User: The target, a putative pterin-4-alpha-carbinolamine dehydratase from a Xanthomonadales bacterium, is MTELAKMHCQARQGEADRLPKSETHRWLAELPRWELSADGHSIVRNFKFPDFLTAVAFVNVLAAMAEAENHHPDLELGYGRCSVHFNTHDVGGLSLNDFICASKTDALYAASGADRE

The starting nanobody is QVQLQQSGGGLVQAGGSLRLSCAASGRTDDILLMGWFRQAPGKEREFVGGIFWAGDATTYADSVRGRFTISRDDAKATVYLQMNSLKPEDTAVYYCATITLELILSGGGDFHIWGQGTQVTVSS

This is the structural model for those sequences.
Amino acid sequence: MTELAKMHCQARQGEADRLPKSETHRWLAELPRWELSADGHSIVRNFKFPDFLTAVAFVNVLAAMAEAENHHPDLELGYGRCSVHFNTHDVGGLSLNDFICASKTDALYAASGADRE
Amino acid sequence: QVQLQQSGGGLVQAGGSLRLSCAASGRTDDILLMGWFRQAPGKEREFVGGIFWAGDATTYADSVRGRFTISRDDAKATVYLQMNSLKPEDTAVYYCATITLELILSGGGDFHIWGQGTQVTVSS
Repeated sequence: MTELAKMHCQARQGEADRLPKSETHRWLAELPRWELSADGHSIVRNFKFPDFLTAVAFVNVLAAMAEAENHHPDLELGYGRCSVHFNTHDVGGLSLNDFICASKTDALYAASGADRE
Repeated sequence: QVQLQQSGGGLVQAGGSLRLSCAASGRTDDILLMGWFRQAPGKEREFVGGIFWAGDATTYADSVRGRFTISRDDAKATVYLQMNSLKPEDTAVYYCATITLELILSGGGDFHIWGQGTQVTVSS
């Protein structure tokens, strides 16, 4: 269980809260299923599910976490899959919030028993 | 806080059926999903199946798909595991577990609240 999953999102803004490239790669190493976007401003993971209804159900659980943390992903939802993207617009890239929420998303996916990867 | 009380279980011959129950009490409006895990002697605990609280979507481990069915009684915050066509390899202690929004937000490492466990023994 990662230390990230034990943290809480905090308000982030400006250059001081943007993670430098070295810190981004350090945190990403703790989340091996997540990939850095081509522009370096987002992290993404593709999740698999047995059907569309299960993917929608997972999105609802993820939404509850995101709302409570006040840090929201972008989502691409299709039959049996969901792509989850985190970034922090107010810092112009990635903040620690993105990695915290990614870690919690991983834990929710594992706990749901939908882990097919 | 949510508490889980399990019931059911026991000894059954191969090919038989059992129904396990898991009743949630306390702040049950916070539940996001509930599930069943099992632990056979000398093995690690493994996922059996789960149900998402909103919309009632279910997931199952491959080893039980088609034989086990999870259902829910909304009125009593109770989840059932109907186990059919039981095999000796299904012998284990079965645990229900729940994930609540509070647990996700508390930053605890283990998101599950666990029931007390119920023995299921399937004889040849």

Where do they meet?

Model: Mostly on a hydrophobic, helical target surface that includes Val61, Ala64, Met65, Ala68, Ala107, Leu108 and Ala111. All three CDRs contribute, especially CDR3. Numbering is sequential along each chain, with no antibody scheme. Every structure and binding effect here is computed, not measured.

User: What's the verdict on I99H with I104P?

Model: Very unfavourable, with far weaker predicted binding. Originally, binder Ile99 rests against target Ala111, while Ile104 covers target Met65, Lys104 and Leu108 and forms a backbone hydrogen bond to that lysine. The candidate cannot be placed reliably. Histidine adds polarity and proline constrains the backbone, so either could be responsible.

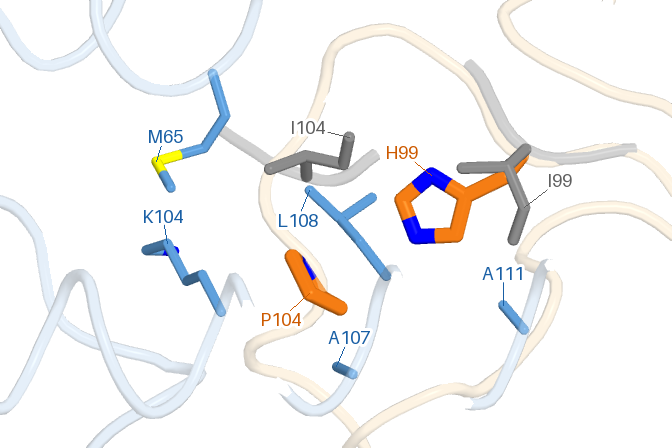
I99H and I104P overlaid on the earlier pose near target Met65, Leu108 and Ala111, with old side chains gray, new ones orange and target residues blue. The close-ups each come from a single predicted structure, whose polar contacts are dashed; some don't hold up in repeat predictions, and the text doesn't count them.

User: Does A57P with I99N show enhanced affinity over the incumbent?

Model: No, predicted affinity is greatly diminished. Binder Ala57 grazes target Leu53, Thr54 and Ala57, and no dependable pose survives the mutations. Proline may distort CDR2, or asparagine may suit target Ala111 poorly.

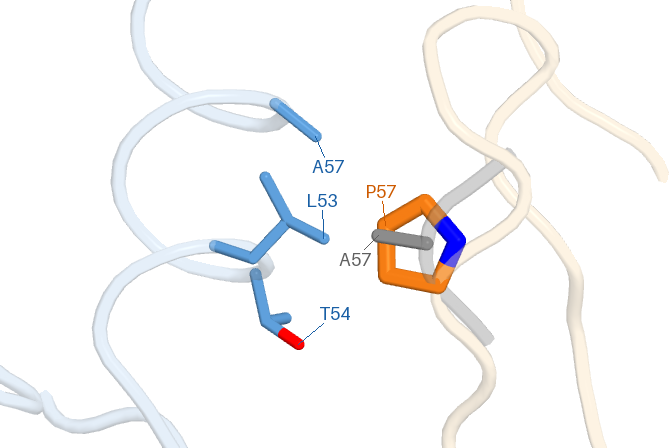
A57P beside target Leu53, Thr54 and Ala57.

User: Does A57V bind less or more avidly?

Model: More avidly, by prediction, so it becomes the incumbent. Valine sits firmly against target Leu53, Thr54 and Ala57, which alanine only brushes; its extra methyl groups probably fill spare room. Binder Leu32 also gains target Ala64, and binder Phe111 gains target Leu108.

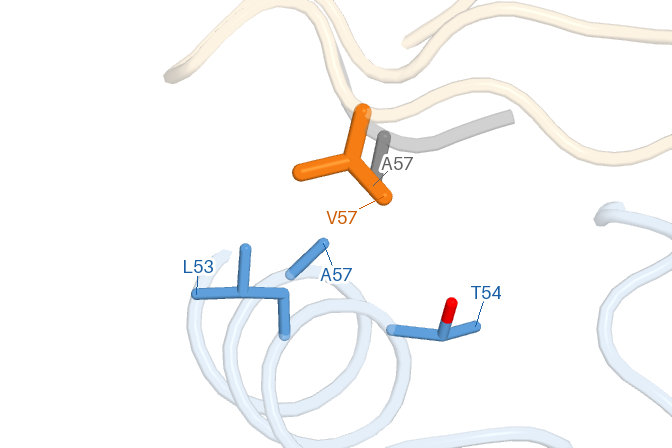
A57V beside target Leu53, Thr54 and Ala57.

User: What's the verdict on L33G with G107S?

Model: Strongly unfavourable in the model. In the incumbent, Leu33 leans on target Ser112 and Gly107 skims target Ala5, Lys6 and His8. The candidate has no trustworthy pose. Losing leucine's bulk or glycine's flexibility could explain that.

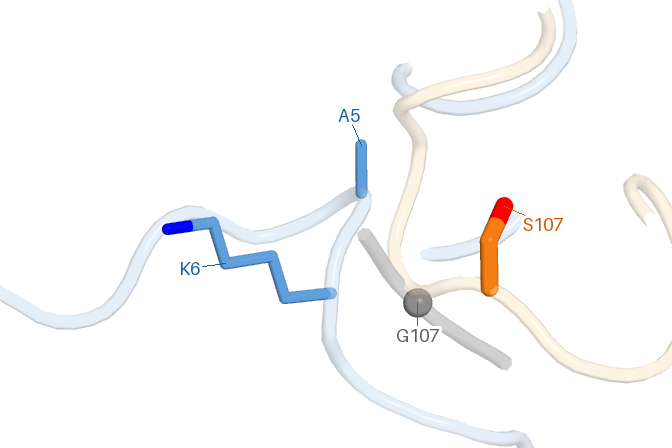
G107S near target Ala5 and Lys6.

User: Does L33R with L101Y enhance affinity?

Model: No, computed affinity falls sharply. The binder's leucines meet target Ser112 and the Ala64/Ala68 pair, respectively, whereas the candidate's placement is uncertain. Arginine brings charge to a largely nonpolar surface, and tyrosine may crowd the alanines.

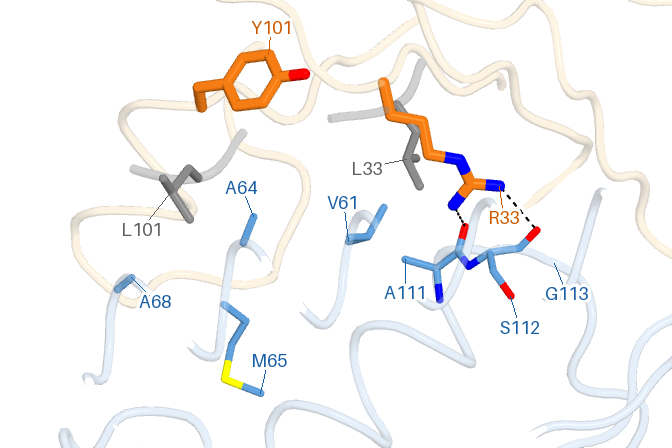
L33R and L101Y near target Ala64, Ala68 and Ser112.

User: Does L33H with A54P bind less or more avidly?

Model: About equally avidly, as modelled, so the incumbent stays. Binder His33 keeps leucine's contact with target Ser112 and adds a hydrogen bond to its backbone. Binder Pro54, like alanine, just brushes target Asn60. Despite further gains at target Ala111 and Ser112, there is no net benefit, perhaps because burying polar groups has a cost.

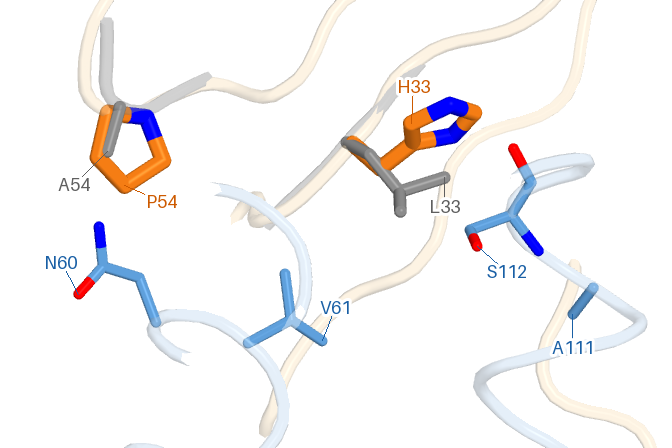
L33H and A54P near target Asn60 and Ser112.

User: What's the verdict on S106G?

Model: Neutral, with predicted binding essentially unchanged. Binder Ser106 only grazes target His8, and glycine makes no lasting contact, suggesting that the serine contributes little.

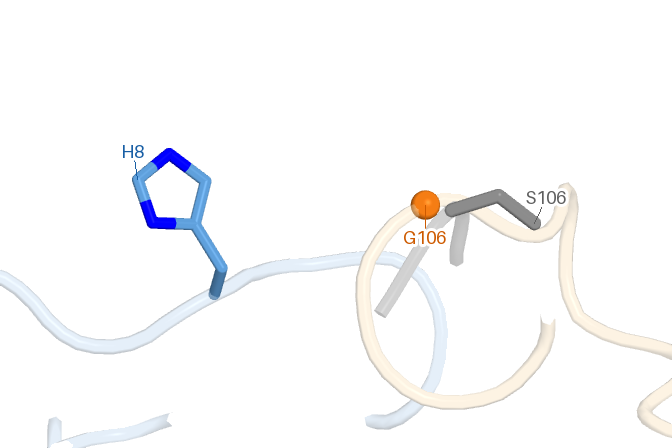
S106G near target His8.

User: Does I104V with F111L enhance affinity?

Model: Yes, predicted affinity is enhanced, and both mutations carry forward. Binder Val104 retains target Met65 and Leu108, while the backbone hydrogen bond to target Lys104 passes to binder Leu105. Binder Leu111 keeps target Ala107 but trades Leu108 for Ala111, whose backbone gains a hydrogen bond from binder His112. Binder Leu32 loses target Ala64, and Phe52 loses target Ser112. Smaller hydrophobic side chains may let CDR3 settle better, though neither mutation can be credited alone.

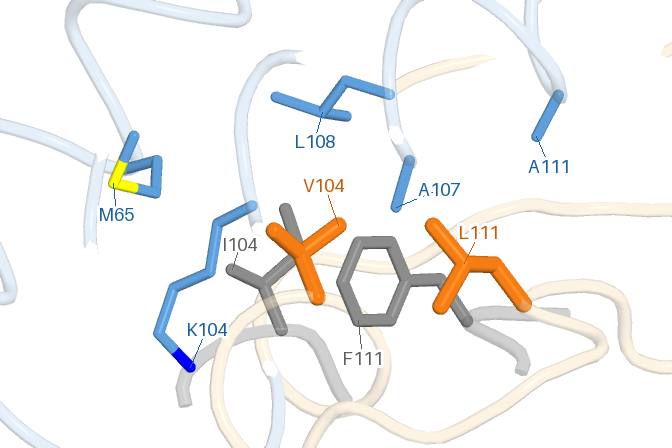
I104V and F111L against target Met65, Lys104, Ala107, Leu108 and Ala111.

User: Does A54V with G109D bind less or more avidly?

Model: More avidly, the model predicts, making this the incumbent. Binder Val54 lightly touches target Asn60, where alanine now has no stable contact. Binder Asp109 loses glycine's faint contact with target Met1. These small shifts don't explain the improvement.

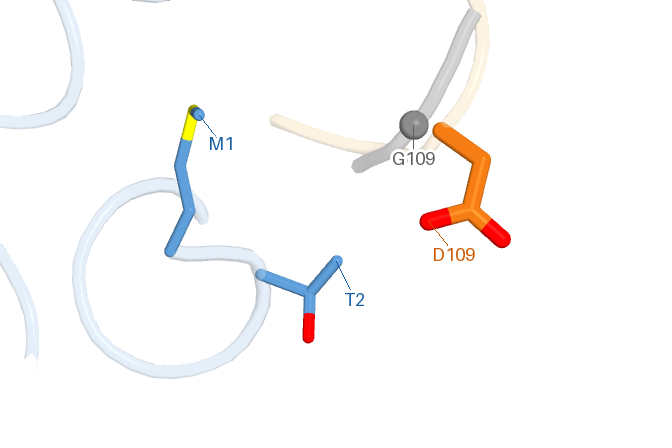
G109D near target Met1 and Thr2.

User: What's the verdict on L32K with L101G?

Model: Unfavourable, with much weaker binding expected. Binder Leu32 sits against target Val61, but lysine merely skims Val61 and Ala64. Glycine gives up binder Leu101's hold on target Ala64 and Ala68. Binder Leu105 also loses target Glu69 and the hydrogen bond to target Lys104. Gains elsewhere apparently cannot replace the lost hydrophobic cover.

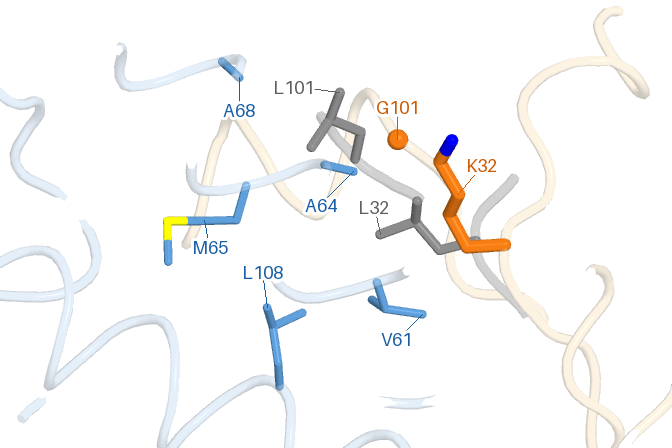
L32K and L101G near target Val61, Ala64 and Ala68.

User: Does S106E enhance affinity?

Model: No, predicted affinity is comparable, and the incumbent stands. Binder Ser106 brushes target Ala5, Lys6, His8 and Lys104; glutamate brushes only Ala5 and Lys6. No salt bridge appears despite the nearby lysines, consistent with a peripheral position.

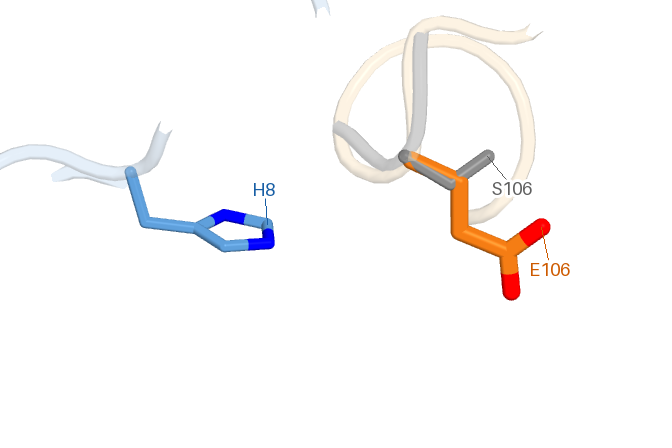
S106E near target His8.

User: Does F52N bind less or more avidly?

Model: Far less avidly, by prediction. Binder Phe52 spans target Ala57, Val61, Ser112 and Ala114. Asparagine keeps only Ala57, adding a hydrogen bond to its backbone. Binder Leu33 gains target Val61 and Val54 settles against target Asn60, but the ring's broad nonpolar face evidently matters more.

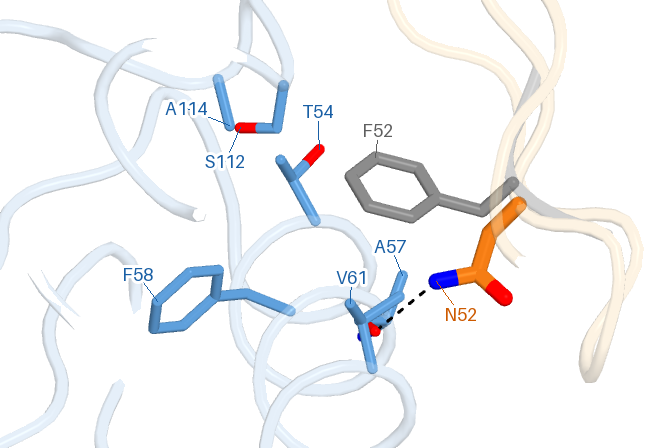
F52N amid target Ala57, Val61, Ser112 and Ala114.

User: What's the verdict on F52Y with S106A?

Model: Neutral, with little change in modelled binding, so neither is kept. Binder Tyr52 holds target Ala57 and Val61 while losing Ser112 and Ala114. Binder Ala106 retains only light contact with target Ala5 and Lys6. Given asparagine's result, an aromatic ring over Val61 seems to be what counts.

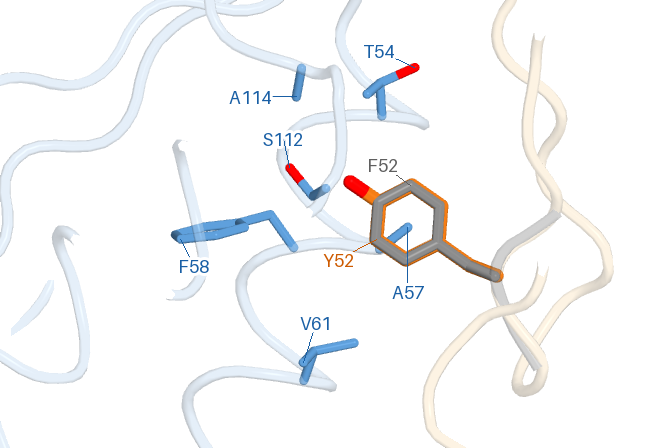
F52Y amid target Ala57, Val61, Ser112 and Ala114.

User: Does I99F with V104E enhance affinity?

Model: No, it is predicted to drop steeply. Binder Phe99 extends isoleucine's contact with target Ala111 to Ala107 and Leu108. However, binder Glu104 abandons target Met65 and Leu108, and binder Leu105 loses target Glu69 and its hydrogen bond to target Lys104. Charge on that hydrophobic patch is a likely cause, though phenylalanine could also displace the loop.

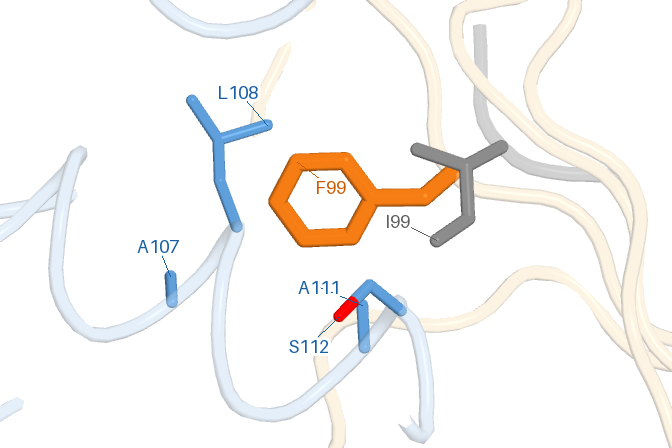
I99F beside target Ala107, Leu108, Ala111 and Ser112.

User: Does G108Y with D109Y bind less or more avidly?

Model: Less avidly, as computed. Neither binder position engages the target consistently before or after, so contacts don't explain the decline. The tyrosines might alter the loop's preferred shape.

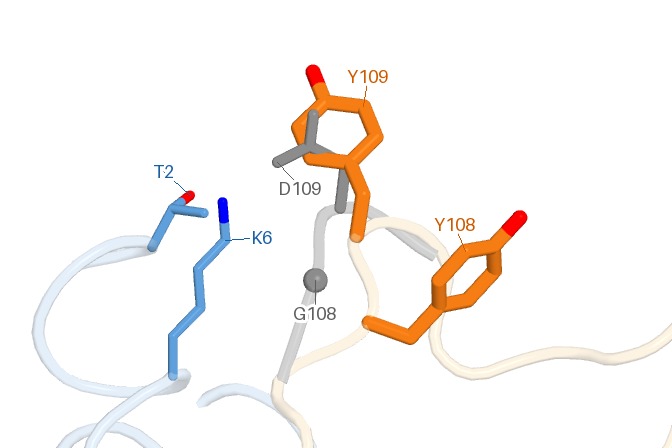
G108Y and D109Y near target Thr2 and Lys6.

User: Which design comes out best?

Model: The incumbent carrying A54V, A57V, I104V, G109D and F111L. It has a confidently modelled interface and is predicted to bind far better than the start.

Its sequence is QVQLQQSGGGLVQAGGSLRLSCAASGRTDDILLMGWFRQAPGKEREFVGGIFWVGDVTTYADSVRGRFTISRDDAKATVYLQMNSLKPEDTAVYYCATITLELVLSGGDDLHIWGQGTQVTVSS

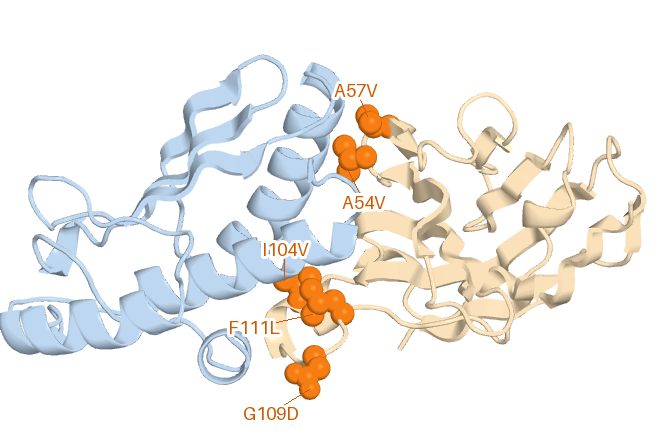
The final complex, with the target pale blue, the binder pale orange and mutated side chains as orange spheres.

User: What does this target want from a binder?

Model: The predictions favor well-fitted hydrophobic side chains over its helices. In CDR2, that means an aromatic residue at 52 covering target Ala57 and Val61, and valine at 57 against target Leu53. In CDR1, Leu32 meets target Val61, and position 33 accepts leucine or histidine beside target Ser112.

In CDR3, they favor aliphatic residues: Ile99 and Leu111 at target Ala111, Leu101 at target Ala64 and Ala68, Val104 at target Met65 and Leu108, and Leu105 at target Ala68 and Glu69. Binder Leu105 and His112 add hydrogen bonds to target Lys104 and Ala111, respectively. Binder position 106 tolerates varied side chains.

The clearest thing to avoid is replacing the binder's ring at 52 with a small polar group. Charge at 32, 33 or 104, glycine at 33 or 101, proline at 57 or 104, replacements for Ile99, and tyrosine at 101, 108 or 109 also look risky, although that evidence comes entirely from paired mutations.